Antibody Fv designs against a Burkholderia phage tail assembly protein

Target sequence: MTDHDNTAPAAPEHPETLTLVLRKPIQMKGDTVAYSQLELREPTVDELDRSLKAGDTSLANNAALIAFITGIPVQAVRNLGKRDFEEAVTYLQGF

Starting Fv: VH: QVQLVQSGGEVKKPGASVKVSCKASGYTRRFYLISWVRQAPGQGLEWMGWILFVSGVTNYEQKFQGRVTMTTDTSTGTAYMELRSLTSDDTAVYYCARGNFFFFFGSSEGDGNVWGQGTTVTVSS VL: DIQLTQSPDSLAVSLGERATINCKSSQSLYDDDDGESELAWYQQKPGQPPKLLIYWASKRASGVPDRFSGSGSGTDFTLTISSLQAEDVAVYYCQQFLNLKYTFGGGTKVDIK

Folding the sequences together gives this model.
Amino acid sequence: MTDHDNTAPAAPEHPETLTLVLRKPIQMKGDTVAYSQLELREPTVDELDRSLKAGDTSLANNAALIAFITGIPVQAVRNLGKRDFEEAVTYLQGF
Amino acid sequence: QVQLVQSGGEVKKPGASVKVSCKASGYTRRFYLISWVRQAPGQGLEWMGWILFVSGVTNYEQKFQGRVTMTTDTSTGTAYMELRSLTSDDTAVYYCARGNFFFFFGSSEGDGNVWGQGTTVTVSS
Amino acid sequence: DIQLTQSPDSLAVSLGERATINCKSSQSLYDDDDGESELAWYQQKPGQPPKLLIYWASKRASGVPDRFSGSGSGTDFTLTISSLQAEDVAVYYCQQFLNLKYTFGGGTKVDIK
Repeated sequence: MTDHDNTAPAAPEHPETLTLVLRKPIQMKGDTVAYSQLELREPTVDELDRSLKAGDTSLANNAALIAFITGIPVQAVRNLGKRDFEEAVTYLQGF
Repeated sequence: QVQLVQSGGEVKKPGASVKVSCKASGYTRRFYLISWVRQAPGQGLEWMGWILFVSGVTNYEQKFQGRVTMTTDTSTGTAYMELRSLTSDDTAVYYCARGNFFFFFGSSEGDGNVWGQGTTVTVSS
Repeated sequence: DIQLTQSPDSLAVSLGERATINCKSSQSLYDDDDGESELAWYQQKPGQPPKLLIYWASKRASGVPDRFSGSGSGTDFTLTISSLQAEDVAVYYCQQFLNLKYTFGGGTKVDIK
């Protein structure tokens, strides 16, 4: 067996979708609609490109990406608890 | 296990262009940045720009805008950096690195943890 | 434009002693939305590419020995090598990534003695 075999086994499977149940529901200020889960999937190239233009920081861009994927307004996404936000970003990093 | 393998060193005359390649081998996720960083002899690290590999969207350092073009070939897993209108000040080792995946934080591989071996470009008359 | 100033430019430390390297940013690197300072530390040995040591000011990259630690927040950051070893002779760079650009400090050369 070679030490640097480029034919090594494929990376571990990463689920194509994830339903992330939120510890606390999120909503926009003044909105009657609350969201209790995120439906996550592989971003499209367009969604990645649009997120790069959303803000000046990685957090703003990550929140925008989640909003594009889920259809949830970005202001509601920015109300995610830190643990839920980190779980969402960790899942998306696996693509 | 991911490795970035760069093209070999080059000697160029002033006014010429150079195109350095950087090929990922092993398992590679689709959504990453390739940063290009150069280092002149005896000098520090100088960031030139990054490219989002999957889309080709770029961000160039202002000093290099107009002289640099970064591209990718997704079918081969290869990134390219072309620097035009070379002068002796462009003599350096050129590195590619997996860049900070700026909309993701905290990864087991860590942004900036995978670098190519470097490509020496010498510009002399 | 974010500028990073490292001090000292060079440092000689006896084996087993503490080495301390400072990096100062012209602007705060603290992102109050994620609670992290967007600063990394790299080690570069002669003839080698840089190696990531520390990210988010204080988090050790995988495989980095415990003697390396980072501290600081906002504008003032420190890399500490608690017990210098022969293999730690290198140039150390800080680097920021808050503004979607990568800015490096000028480097600090660490030598034995």

The site is mostly helical. At the start, heavy Phe31, Trp50, Leu52 and Val57 cover a hydrophobic patch around target Leu48 and Leu52, while heavy CDR-H3 reaches Ser58, Asn61 and Asn62. Numbering runs sequentially along each chain, and residues not marked heavy or light are the target's. All structures and binding outcomes here are model predictions, which experiments might not bear out.

The first design combines heavy R30N and F104P. Heavy Arg30 forms a salt bridge with Glu42, while heavy Phe104 has no stable contact. It scores below the starting Fv, which remains the incumbent. No reliable pose emerges; losing the charge pair or constraining CDR-H3 with proline could each be responsible.

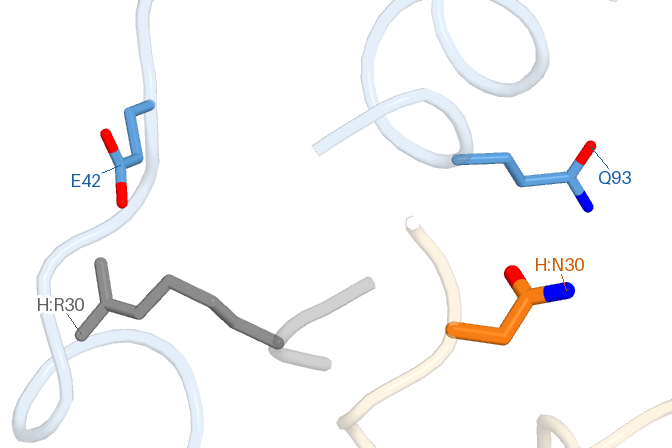
Heavy R30N near Glu42 and Gln93, with the variant overlaid on the earlier pose, the old side chain gray, the new one orange and target residues blue. Dashes in these pictures mark polar contacts in a single prediction; the text goes by what most predictions agree on, which may be fewer bonds.

Heavy G106S comes with light D34Y. The glycine grazes Gln93, and the aspartate grazes Leu59 and Lys82. This design outperforms the incumbent in silico and replaces it. Heavy Ser106 stays peripheral, but light Tyr34 packs against Phe85 and makes a backbone hydrogen bond to Lys82. Covering Phe85 is the likelier source of the gain.

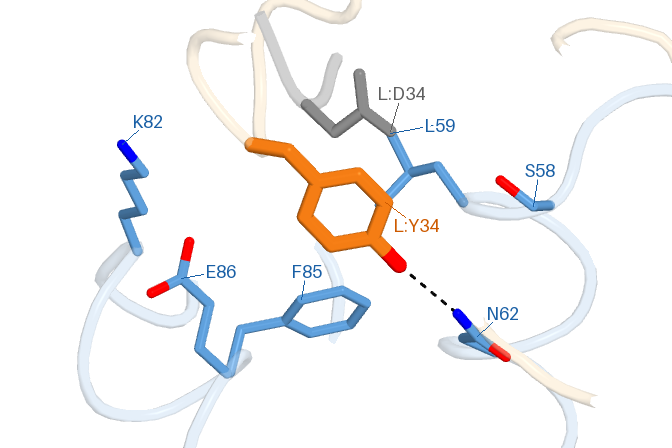
Light D34Y with Leu59, Lys82, Phe85 and Glu86.

Next are heavy L52F and light D31E. Heavy Leu52 rests on target Leu52, and light Asp31 only brushes Ser58 and Leu59. The pair scores above the incumbent and is kept. Heavy Phe52 spans both Leu48 and Leu52, light Glu31 lies against Leu59, and heavy Phe102 gains a backbone hydrogen bond to Asn62. Both larger side chains probably bury more nonpolar surface.

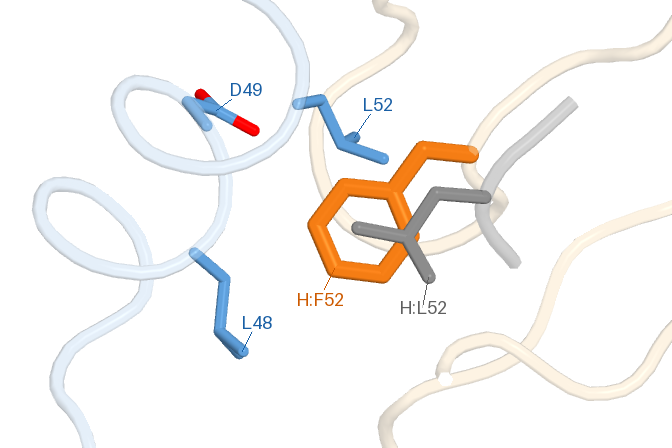
Heavy L52F with target Leu48, Asp49 and Leu52.

Heavy F52E and F103S replace the ring covering those two leucines and another that currently has no consistent partner. The design falls far below the incumbent, and the model cannot place it with confidence. A carboxylate would be poorly suited to leucines beside acidic Asp49, though the serine may also contribute.

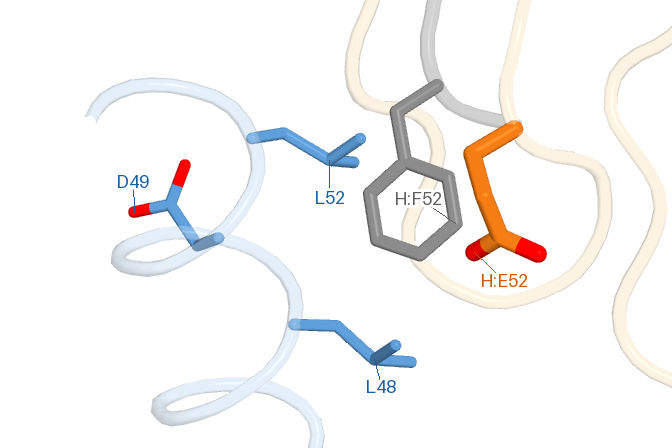
Heavy F52E with target Leu48, Asp49 and Leu52.

Heavy R29M is paired with heavy F105Y. The arginine hydrogen-bonds to the Gln93 backbone and lies along Gln93, Gly94 and Phe95; the phenylalanine has no lasting contact. In silico, this design underperforms by a wide margin. Its pose is uncertain, but methionine cannot supply the arginine's side-chain hydrogen bond, which is one possible cause.

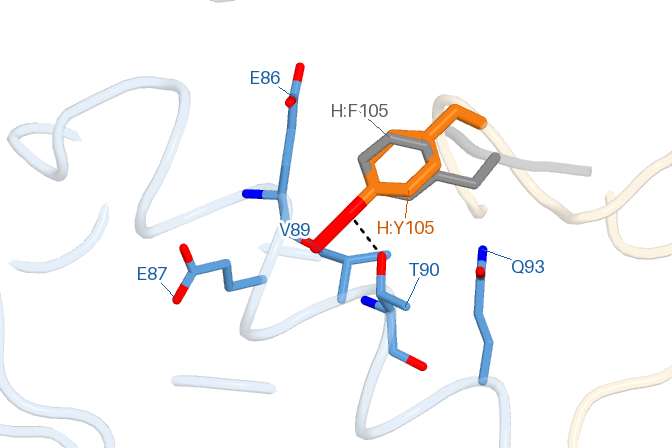
Heavy F105Y with Glu86, Val89, Thr90 and Gln93.

Light D33E and N99T alter two residues at the margins: the aspartate now only skims Leu59 and Arg78, and the asparagine skims Asp56. Scoring above the incumbent, this design takes its place. Light Glu33 packs against Leu59, while light Thr99 barely reaches Asp56 and Thr57. Glutamate's extra methylene may help, but light Glu38 loses a hydrogen bond to Ser58 and light Leu100 leaves Thr57, so the contacts explain the gain only partly.

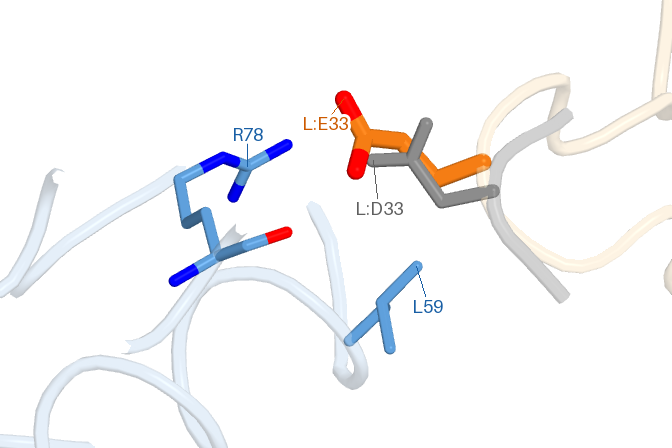
Light D33E with Leu59 and Arg78.

Another design joins heavy N100S, heavy F105Y and light L100I. Heavy Asn100 grazes Gln93, heavy Phe105 still lacks a steady partner, and light Leu100 sits against Ser58. It outperforms the incumbent in silico, and all three changes carry forward. Heavy Ser100 hydrogen-bonds to Gln93, and heavy Tyr105 packs against Ser58, Leu59 and Phe85. Light Ile100 lies on Asp56 and Thr57 with a backbone-to-backbone hydrogen bond to Asp56. Light Leu98 trades its Thr57 contact for a similar bond to Ser58. The β-branched isoleucine may favor this backbone pairing. Since F105Y is tolerated here, suspicion for its earlier result shifts toward heavy R29M.

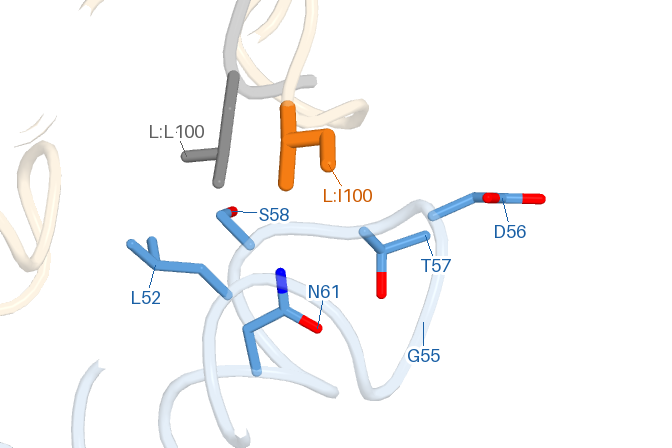
Light L100I with Gly55, Asp56, Thr57 and Ser58.

Heavy R29G and F101L shrink an arginine that rests on Gln93 and a ring that covers Leu48 and Leu52. The result scores below the incumbent. Heavy Leu101 retains both partners, but heavy Gly29 only brushes Phe95. Heavy Val57 slips off Leu52, while light Glu33 gains contact with Arg78. Either smaller residue could loosen the packing.

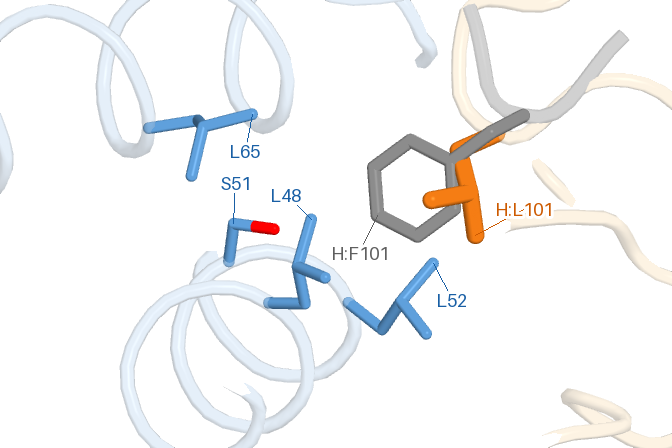
Heavy F101L with Leu48, Ser51, Leu52 and Leu65.

Heavy R29G returns with heavy S100H, so two residues touching Gln93 change, one that packs and one that hydrogen-bonds. This design scores far below the incumbent. The glycine holds no contact, the histidine leans on Gln93 without the hydrogen bond, and heavy Phe102 loses its bond to Asn62. The bulkier histidine may displace CDR-H3, compounding the loss of the arginine.

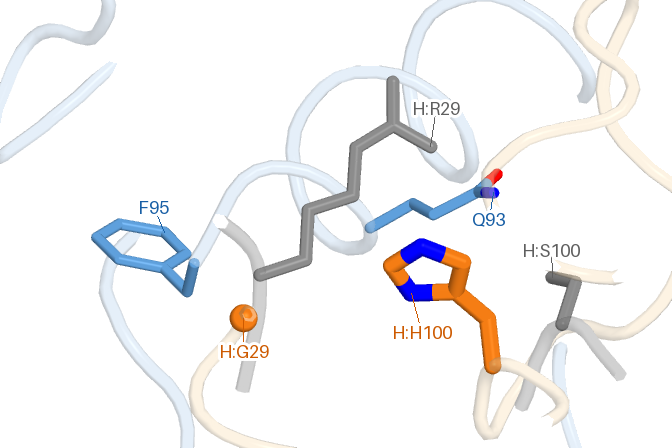
Heavy R29G and S100H with Gln93 and Phe95.

Heavy Y105F and light I100L revert the tyrosine on Ser58, Leu59 and Phe85 and the isoleucine on Asp56 and Thr57. The design underperforms in silico. Heavy Phe105 has no stable contact and light Leu100 makes only glancing ones, although light Tyr34 regains a backbone bond to Lys82. Heavy Ser100 is retained, so it cannot sustain the incumbent's score alone. The tyrosine hydroxyl, the isoleucine's shape or both probably help seat these loops.

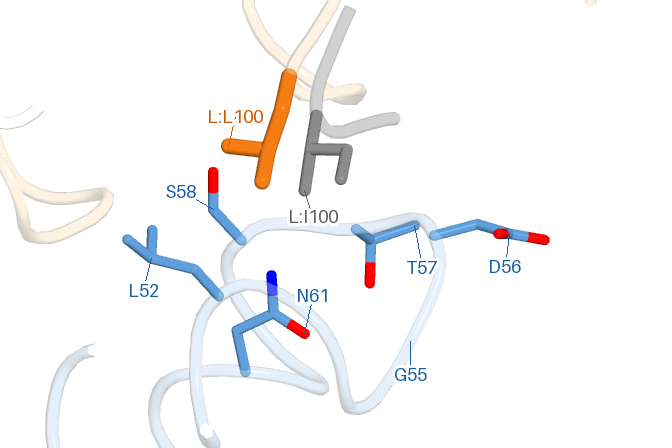
Light I100L with Asp56, Thr57, Ser58 and Asn61.

Heavy L33Q and S108K change residues that barely reach Leu52 and Gln93, respectively. The score drops far below the incumbent's. Neither new side chain engages the target steadily. Heavy Phe31 gains a backbone bond to Phe95, but heavy Phe101 leaves Leu48 and heavy Phe102 loses its Asn62 bond. The effect looks indirect, perhaps through weaker support for CDR-H3.

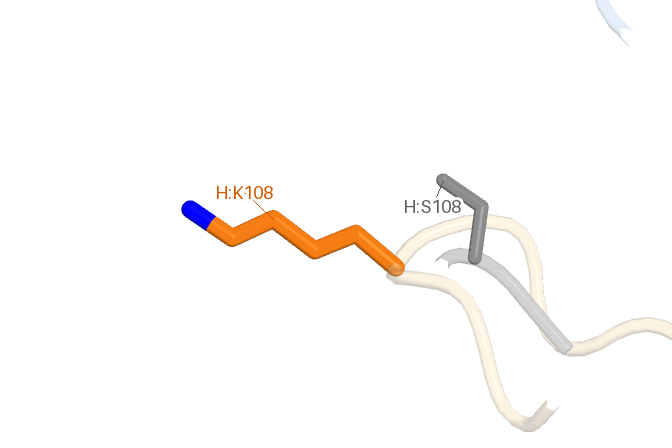
Heavy S108K, with the old binder overlaid on the new pose and no target residue near enough to draw.

Heavy R29M is now combined with heavy F103H; the arginine contacts Gln93 and the phenylalanine Ser58. This design underperforms heavily in silico. The methionine still lies on Gln93, while the histidine only grazes Ser58 and Asn62. Such modest contact differences do not explain so large a drop.

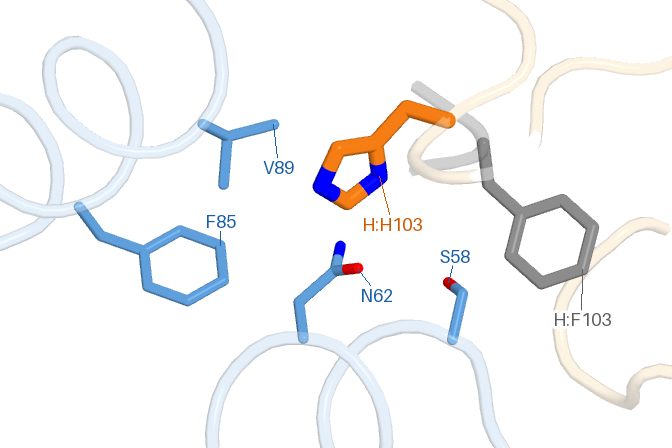
Heavy F103H with Ser58, Asn62, Phe85 and Val89.

Heavy R30K accompanies light Y34L. The arginine pairs with Glu42 and touches Phe95, and the tyrosine lies on Lys82 and Phe85. The design scores about level with the incumbent, which stays. Heavy Lys30 preserves the salt bridge, and light Leu34 still covers Phe85; they also make backbone bonds to Phe95 and Lys82, respectively. Positive charge at the first position and hydrophobic bulk at the second appear sufficient.

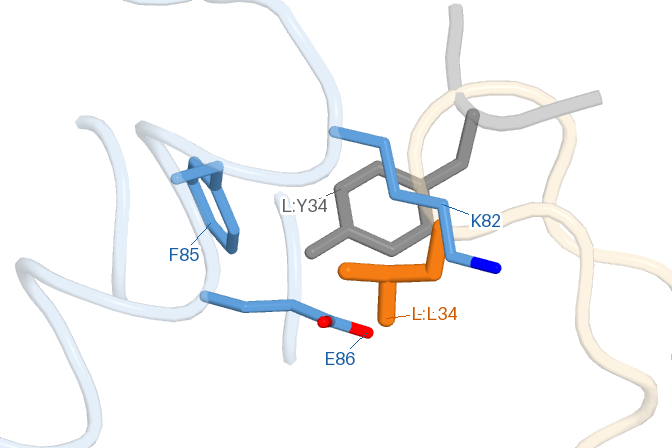
Light Y34L with Lys82, Phe85 and Glu86.

Heavy F102L is added to the reversions heavy Y105F and light I100L. Heavy Phe102 hydrogen-bonds through its backbone to Asn62 and packs against Asn62, Leu65, Val89, Leu92 and Gln93; the other two residues cover Asp56 to Leu59 and Phe85. The design scores below the incumbent. Heavy Leu102 keeps only its packing on Asn62, and the reverted residues hardly touch the target. The reversions already score lower by themselves, so the leucine's own cost is unclear.

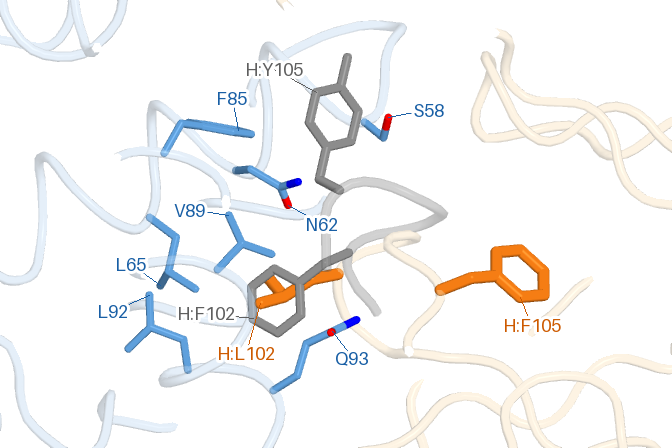
Heavy F102L and Y105F with Ser58, Asn62, Leu65, Phe85, Val89 and Leu92.

Heavy S55A and light F97E alter a serine that hydrogen-bonds to Asp49 and a phenylalanine whose backbone bonds to Ser58. In silico, the pair badly underperforms the incumbent. The alanine just brushes Val45 and the glutamate finds no steady partner. Heavy Phe101 shifts from Leu48 toward Asn61, Asn62 and Leu65, while heavy Ser100 and Phe102 lose their hydrogen bonds. Either change could be unseating CDR-H3.

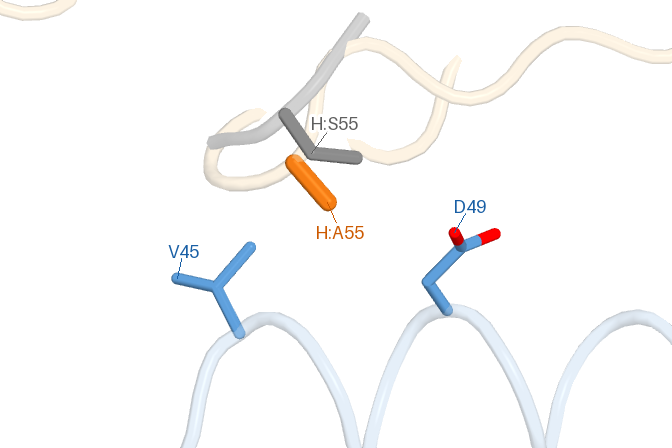
Heavy S55A with Val45 and Asp49.

Heavy F31I and F102L replace the ring on Pro43, Leu48 and Phe95 and the ring reaching from Asn62 to Leu92 and Gln93. The design lands far below the incumbent. Heavy Ile31 keeps its partners and adds a backbone bond to Phe95, whereas heavy Leu102 touches only Asn62 and Leu65. Leucine again seems too small to reach Val89 and Leu92, though the isoleucine may share the cost.

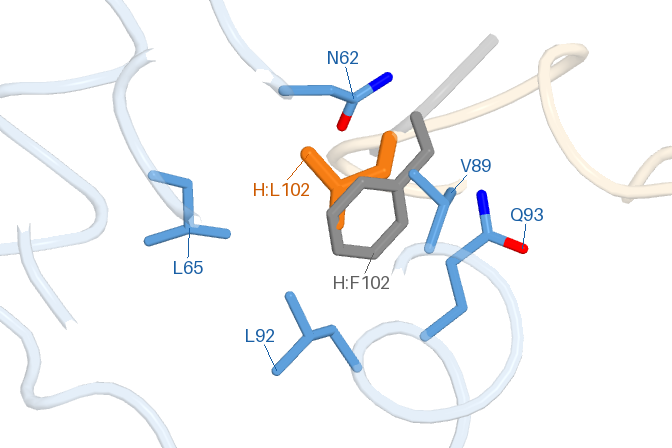
Heavy F102L with Asn62, Leu65, Val89, Leu92 and Gln93.

The best design is the incumbent established by heavy N100S, heavy F105Y and light L100I. It also carries heavy L52F and G106S and light D31E, D33E, D34Y and N99T. It scores far above the start, with a confidently predicted interface.

Final Fv: VH: QVQLVQSGGEVKKPGASVKVSCKASGYTRRFYLISWVRQAPGQGLEWMGWIFFVSGVTNYEQKFQGRVTMTTDTSTGTAYMELRSLTSDDTAVYYCARGSFFFFYSSSEGDGNVWGQGTTVTVSS VL: DIQLTQSPDSLAVSLGERATINCKSSQSLYEDEYGESELAWYQQKPGQPPKLLIYWASKRASGVPDRFSGSGSGTDFTLTISSLQAEDVAVYYCQQFLTIKYTFGGGTKVDIK

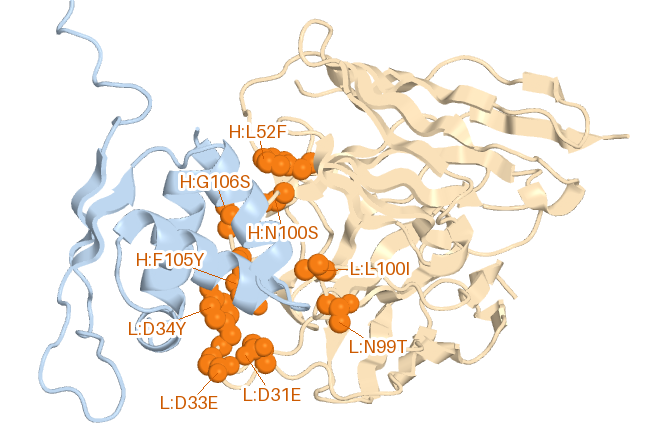
The final complex, with the target pale blue, the binder pale orange and side chains that differ from the start as orange spheres.

The predictions favor aromatic coverage of the target's hydrophobic patches, although no design tests a change singly. Heavy Phe31, Trp50, Phe52 and Phe101 cover the Leu48 and Leu52 patch, and heavy Phe102 fills the space among Leu65, Val89 and Leu92. Heavy Tyr105 and a tyrosine or leucine at light 34 suit Phe85, while light Ile100 goes with backbone pairing along Asp56 to Ser58.

Around these, the model favors arginine or lysine at heavy 30 for Glu42, and small hydrogen-bonding serines at heavy 55 and 100 for Asp49 and Gln93. Light Glu31 lies against Leu59, and light Glu33 and Glu36 form salt bridges with Arg78 and Lys82 in the final model. Heavy Arg29 is worth keeping, since every design that replaces it scores lower. The predictions also argue against an acid facing Leu48 and Leu52, smaller or polar replacements for the CDR-H3 rings, and assuming that a residue with little target contact is free to change.